# Substitutions in an antibody Fv modelled against TsaE

The binder covered a largely β-stranded surface of the tRNA threonylcarbamoyladenosine biosynthesis protein TsaE from Bacteroidota. This surface comprised the N-terminal strand, the strands near the C-terminus and parts of adjoining loops and helices, and it mixed charged side chains with hydrophobic patches. All structures and outcomes described here were computed, not measured, and real binding may differ.

Target sequence: MQFEAKSLEDLKQLAPVLAELIPKGVVLFQGDMGAGKTTTISALCEAWGVVTPVQSPTFSLVNEYETLNGETIFHFDFYRLEDEEEAMDMGYEDYFWSGNRCLVEWPEKIPTLLPKTFTLVRISVSDGIRTIQLRLP

Starting Fv: VH: QVQLVQSGAEVKKPGASVKVSCKASGYTLTNYDTNWVRQAPGQGLEWMGEILDGLGITYYDEKFQGRVTMTRDTSISTAYMELSRLRSDDTAVYYCARANFAGRLLKTYWGQGTTVTVSS VL: DIQMTQSPSFLSASVGDRVTITCRASQSIYYFLAWYQQKPEKAPKRLIYKASNLDSGVPSRFSGSGSGTEFTLTISSLQPEDFATYYCQQLFKSSWTFGQGTKLEIK

Residues were numbered sequentially along each chain, not by an antibody scheme. Binder residues are labelled heavy or light, and all others belong to the target.

## 1. Heavy L55R

Predicted binding was weaker with heavy L55R than with the starting design. The CDR-H2 leucine had rested against Gln30, Glu108 and Leu120, whereas the mutant could not be placed reliably. Although arginine could in principle pair with Glu108, it probably suited this partly nonpolar patch less well.

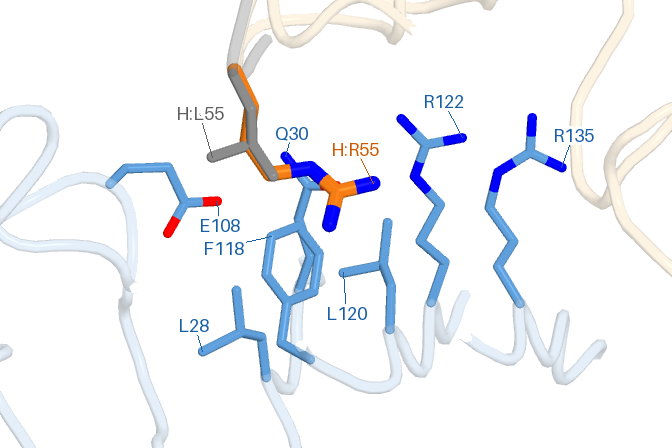
Heavy L55R overlaid on the earlier pose, with the old side chain in gray, the new one in orange and target residues, including Gln30, Glu108 and Leu120, in blue. The close-ups each come from a single predicted structure, whose polar contacts are dashed; the discussion ignores those that don't recur across predictions.

## 2. Heavy D33Q

Heavy D33Q was predicted to destabilize the complex. The CDR-H1 aspartate had formed salt bridges with Arg122 and Arg135. A neutral amide cannot balance those charges, which may explain why the mutant had no well-defined binding mode.

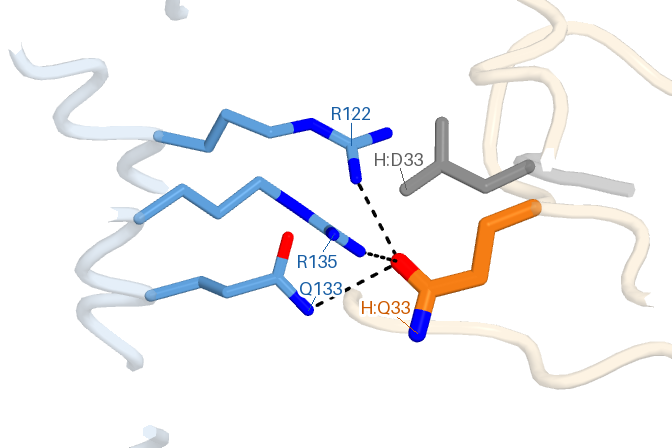
Heavy D33Q beside target Arg122, Gln133 and Arg135.

## 3. Light F32L

The light F32L mutant was expected to be a weaker binder. The CDR-L1 phenylalanine had lain against Met1 and Phe3 on the N-terminal strand. The mutant's placement was uncertain, but leucine presumably covered them less well than a broad aromatic ring.

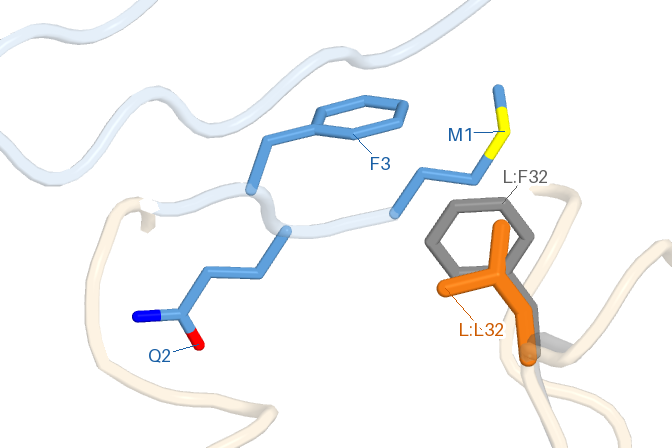
Light F32L overlaid on the earlier pose, near target Met1, Gln2 and Phe3.

## 4. Heavy D53T

Heavy D53T was predicted to be damaging. This CDR-H2 aspartate had made no persistent contact with the target, and the mutant's orientation was unresolved, so the contacts did not explain the result.

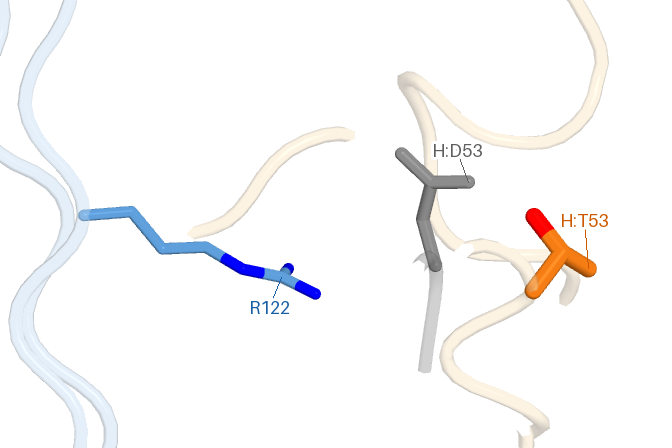
Heavy D53T overlaid on the earlier pose, near target Arg122.

## 5. Heavy L52K

With heavy L52K, predicted binding was weaker. The CDR-H2 leucine had only grazed Leu120, Arg122 and Arg135. No dependable model of the mutant complex emerged, possibly because lysine brought a positive charge close to both arginines.

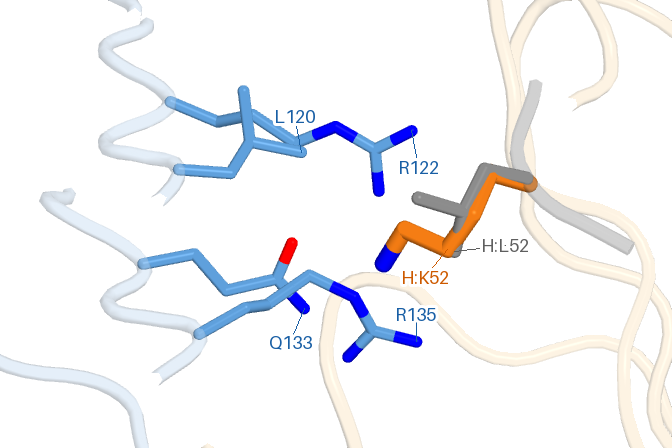
Heavy L52K overlaid on the earlier pose, near target Leu120, Arg122 and Arg135.

## 6. Heavy F101W

Heavy F101W was predicted to stabilize the complex, and this mutant became the running best. The CDR-H3 phenylalanine had leaned on Arg122 while its backbone hydrogen-bonded to Ser124. Tryptophan kept the arginine contact but lost that bond. Its larger ring may have given the arginine a better surface for cation–π or van der Waals interactions.

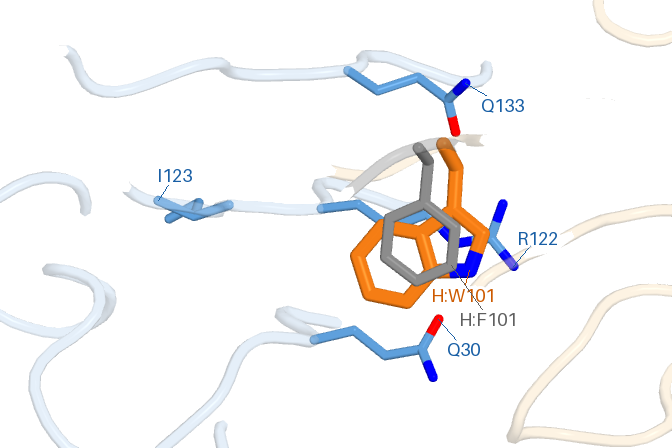
Heavy F101W with target Gln30, Arg122, Ile123 and Gln133.

## 7. Heavy W101G

Predicted binding was much weaker after heavy W101G. Glycine removed the ring that had met Arg122, and the Fv could no longer be positioned with confidence. The order of tryptophan, phenylalanine and glycine suggested that aromatic area mattered here, although glycine may also have loosened the loop.

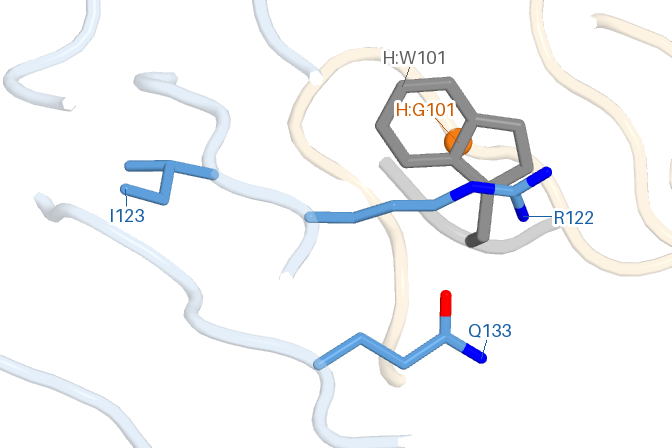
Heavy W101G near target Arg122, Ile123 and Gln133.

## 8. Heavy I57V

Heavy I57V was predicted to be tolerated, with no clear gain, and was not carried forward. Both isoleucine and valine contacted Phe118 from CDR-H2, so the extra carbon appeared dispensable.

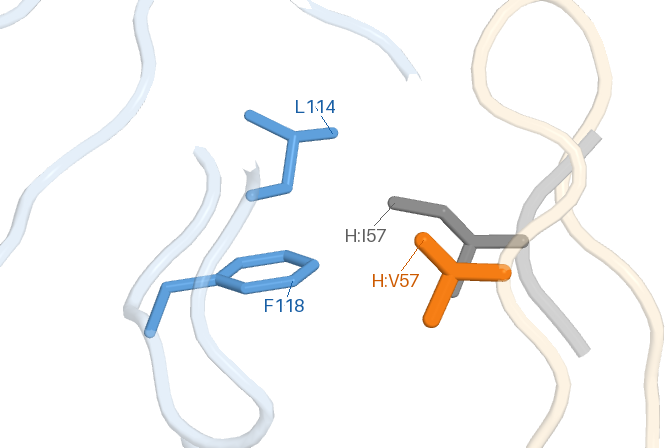
Heavy I57V beside target Leu114 and Phe118.

## 9. Heavy L52I

The heavy L52I mutant was expected to be a weaker binder than the running best. Like leucine, isoleucine only brushed Leu120, Arg122 and Arg135. Elsewhere, heavy Leu55 lost its contact with Leu120, while heavy Ile57 reached Leu114 and heavy Arg104 reached Ser126. Branching nearer the backbone may have disturbed the fit of CDR-H2, though these mixed changes gave no firm explanation.

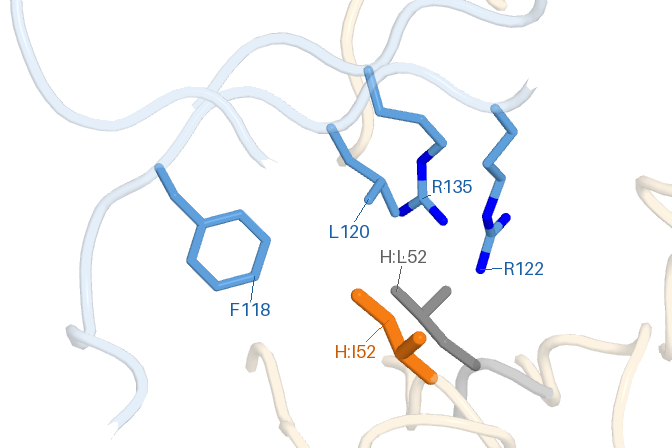
Heavy L52I with target Phe118, Leu120, Arg122 and Arg135.

## 10. Heavy L52D

Heavy L52D was predicted to be severely damaging. Leucine had sat at the edge of Leu120, Arg122 and Arg135, yet an opposite charge near the arginines yielded no reliable complex. Together with the lysine and isoleucine mutants, this implied a preference for both the nonpolar character and the shape of leucine.

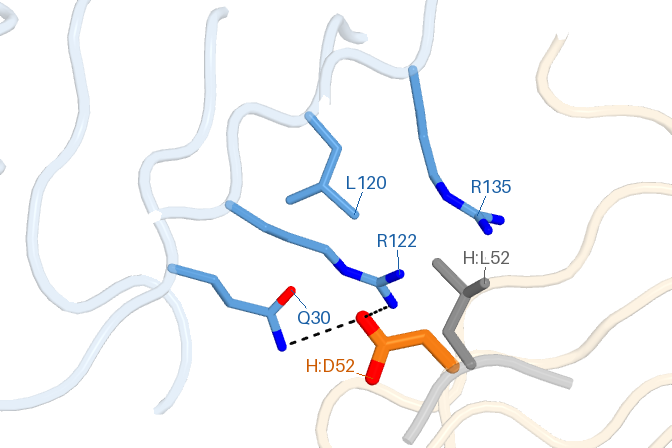
Heavy L52D near target Gln30, Leu120, Arg122 and Arg135.

## 11. Heavy D33G

Heavy D33G was predicted to destabilize the complex greatly. It deleted the carboxylate that had bridged Arg122 and Arg135, and the binding mode became uncertain. As with glutamine, loss of charge was the likely cause, perhaps compounded by added flexibility.

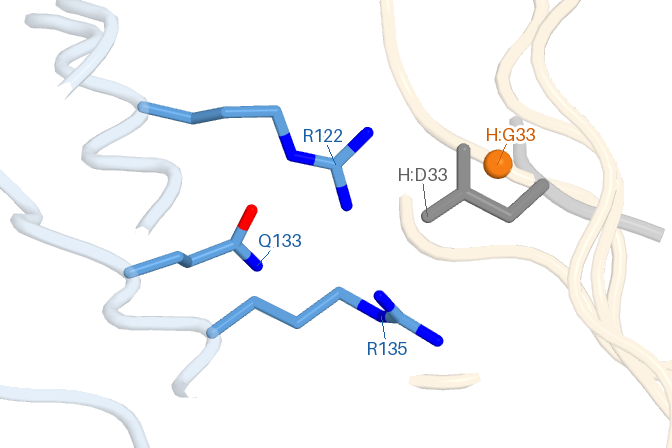
Heavy D33G beside target Arg122, Gln133 and Arg135.

## 12. Heavy L106T

Predicted binding was essentially unchanged by heavy L106T, so the running best kept its leucine. That CDR-H3 residue had rested against Gln2, whereas threonine hydrogen-bonded to it. The heavy Arg104 backbone also bonded to Gln2, and heavy Ile57 met Leu114. Polar contacts apparently made up for the lost packing.

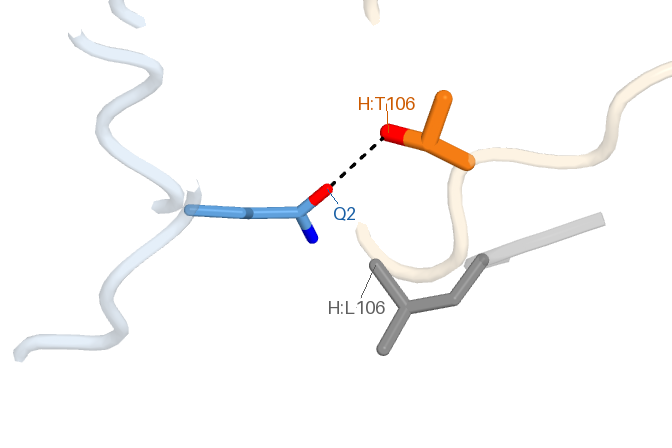
Heavy L106T next to target Gln2.

## 13. Heavy L55T

Heavy L55T was expected to give a weaker binder. In the running best, leucine contacted Gln30, Pro107, Glu108 and Leu120; threonine retained only Glu108, and the Fv shifted. Heavy Leu52 now met Arg122, and heavy Asp53 gained a hydrogen bond to Gln30 and a salt bridge to Arg122. However, heavy Asp33 lost its bridge to Arg135, and heavy Arg104 parted from Glu4 and Ile129. Like the arginine mutant, this suggested that a hydrophobic side chain here helped anchor the interface.

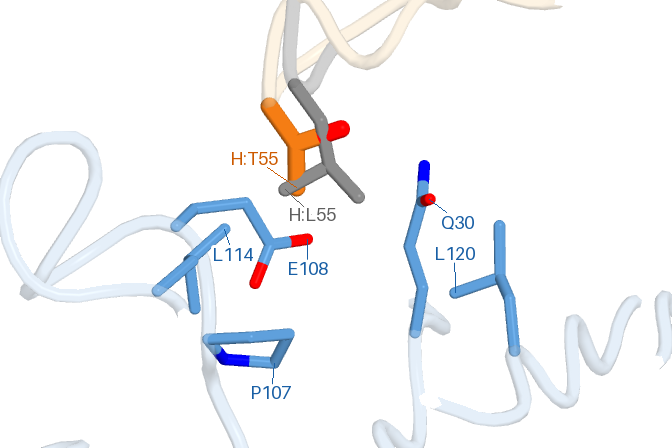
Heavy L55T with target Gln30, Pro107, Glu108, Leu114 and Leu120.

## 14. Heavy T34D

Heavy T34D was predicted to be advantageous and joined heavy F101W in the running best. Neither residue at this CDR-H1 position made lasting contact with the target. In CDR-H2, heavy Leu52 gained contact with Phe118 and heavy Ile57 with Leu114, and the heavy Asp53 backbone hydrogen-bonded to Gln30. A backbone hydrogen bond between light Leu91 and Met1 disappeared. The benefit was presumably indirect, perhaps through the seating of the neighbouring loop.

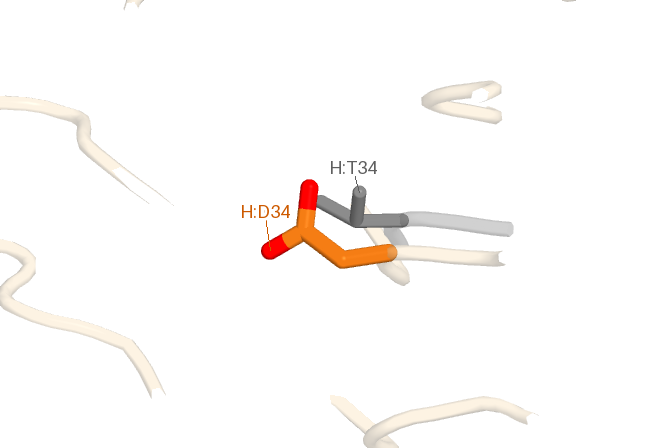
Heavy T34D, with no target residue close enough to be drawn.

## 15. Heavy Y59W

Predicted binding was stronger with heavy Y59W, which was carried forward. The CDR-H2 tyrosine had touched Phe118 and hydrogen-bonded to the Lys116 backbone. Tryptophan gave up that bond but lay against both Phe118 and Arg135. Light Ser94 exchanged a hydrogen bond to the Leu136 backbone for one to Arg135, and heavy Trp101 lost a contact with Gln30. The wider ring probably helped by spanning the hydrophobic patch and the arginine.

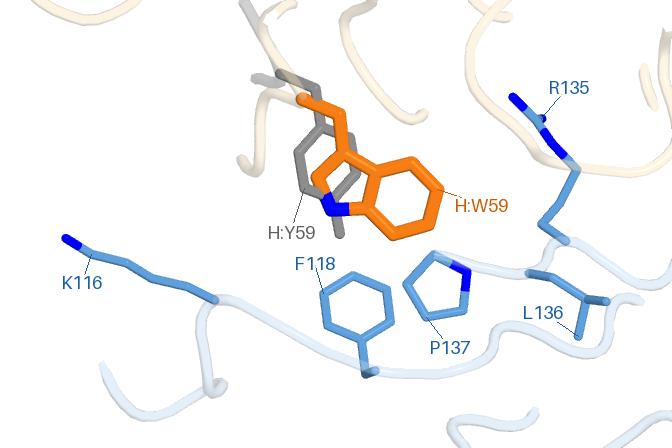
Heavy Y59W with target Lys116, Phe118, Arg135, Leu136 and Pro137.

## 16. Light K93S

Light K93S was predicted to destabilize the complex. The CDR-L3 lysine had made glancing contact with Leu136 and Pro137, which serine did not maintain. Light Ser94 rearranged its hydrogen bonds with Arg135 and Leu136, and heavy Leu52 lost Phe118. The longer side chain may have helped position the loop against the target's C-terminus.

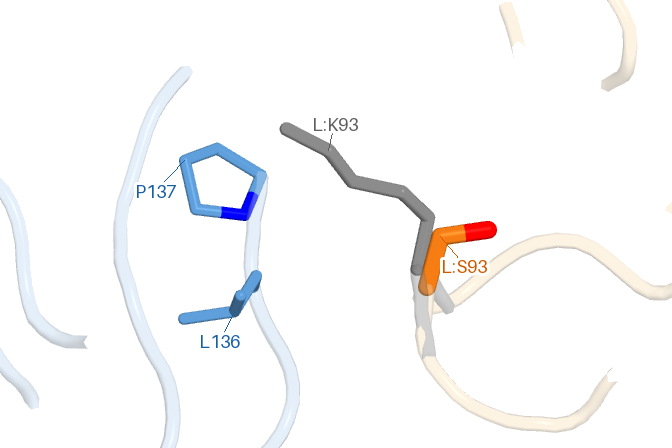
Light K93S near target Leu136 and Pro137.

## The best design and the target's preferences

The best design combined heavy T34D+Y59W+F101W. It was expected to be a much stronger binder than the starting Fv, and its interface was modelled with confidence.

Final Fv: VH: QVQLVQSGAEVKKPGASVKVSCKASGYTLTNYDDNWVRQAPGQGLEWMGEILDGLGITWYDEKFQGRVTMTRDTSISTAYMELSRLRSDDTAVYYCARANWAGRLLKTYWGQGTTVTVSS VL: DIQMTQSPSFLSASVGDRVTITCRASQSIYYFLAWYQQKPEKAPKRLIYKASNLDSGVPSRFSGSGSGTEFTLTISSLQPEDFATYYCQQLFKSSWTFGQGTKLEIK

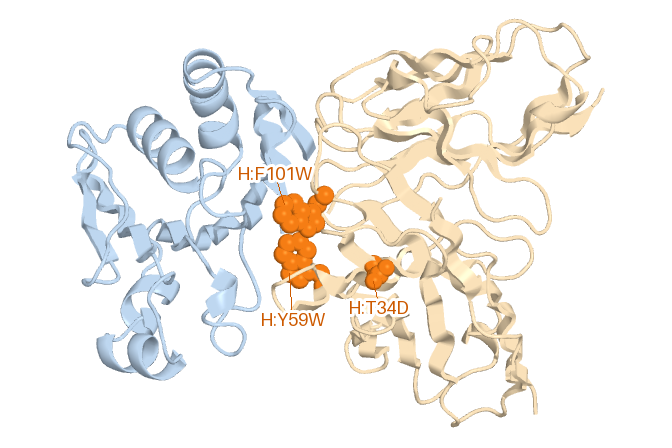
The final complex, with the target in pale blue, the binder in pale orange and side chains that differ from the start as orange spheres.

The predictions favored surrounding Arg122 and Arg135 with acidic and aromatic side chains. Heavy Asp33 bridged both, heavy Glu50 (never varied) paired with Arg135, and heavy Trp101 and Trp59 lay against Arg122 and Arg135, respectively. The adjacent patch of Leu114, Phe118 and Leu120 was best served by leucines at heavy 52 and 55, with isoleucine or valine at heavy 57. At the N-terminal strand, the aromatic light Phe32 was preferred over leucine against Met1 and Phe3, while heavy 106 accepted leucine or threonine beside Gln2. Heavy Arg104 and light Tyr30, Lys50, Phe92 and Ser94 also made contacts but were not varied.

The predictions disfavored removing the charge at heavy 33, shrinking the rings at heavy 101 or light 32, and placing polar or charged residues at heavy 52 or 55. They also favored aspartates at heavy 34 and 53 and lysine at light 93, so side chains with little direct contact could not be assumed free to change.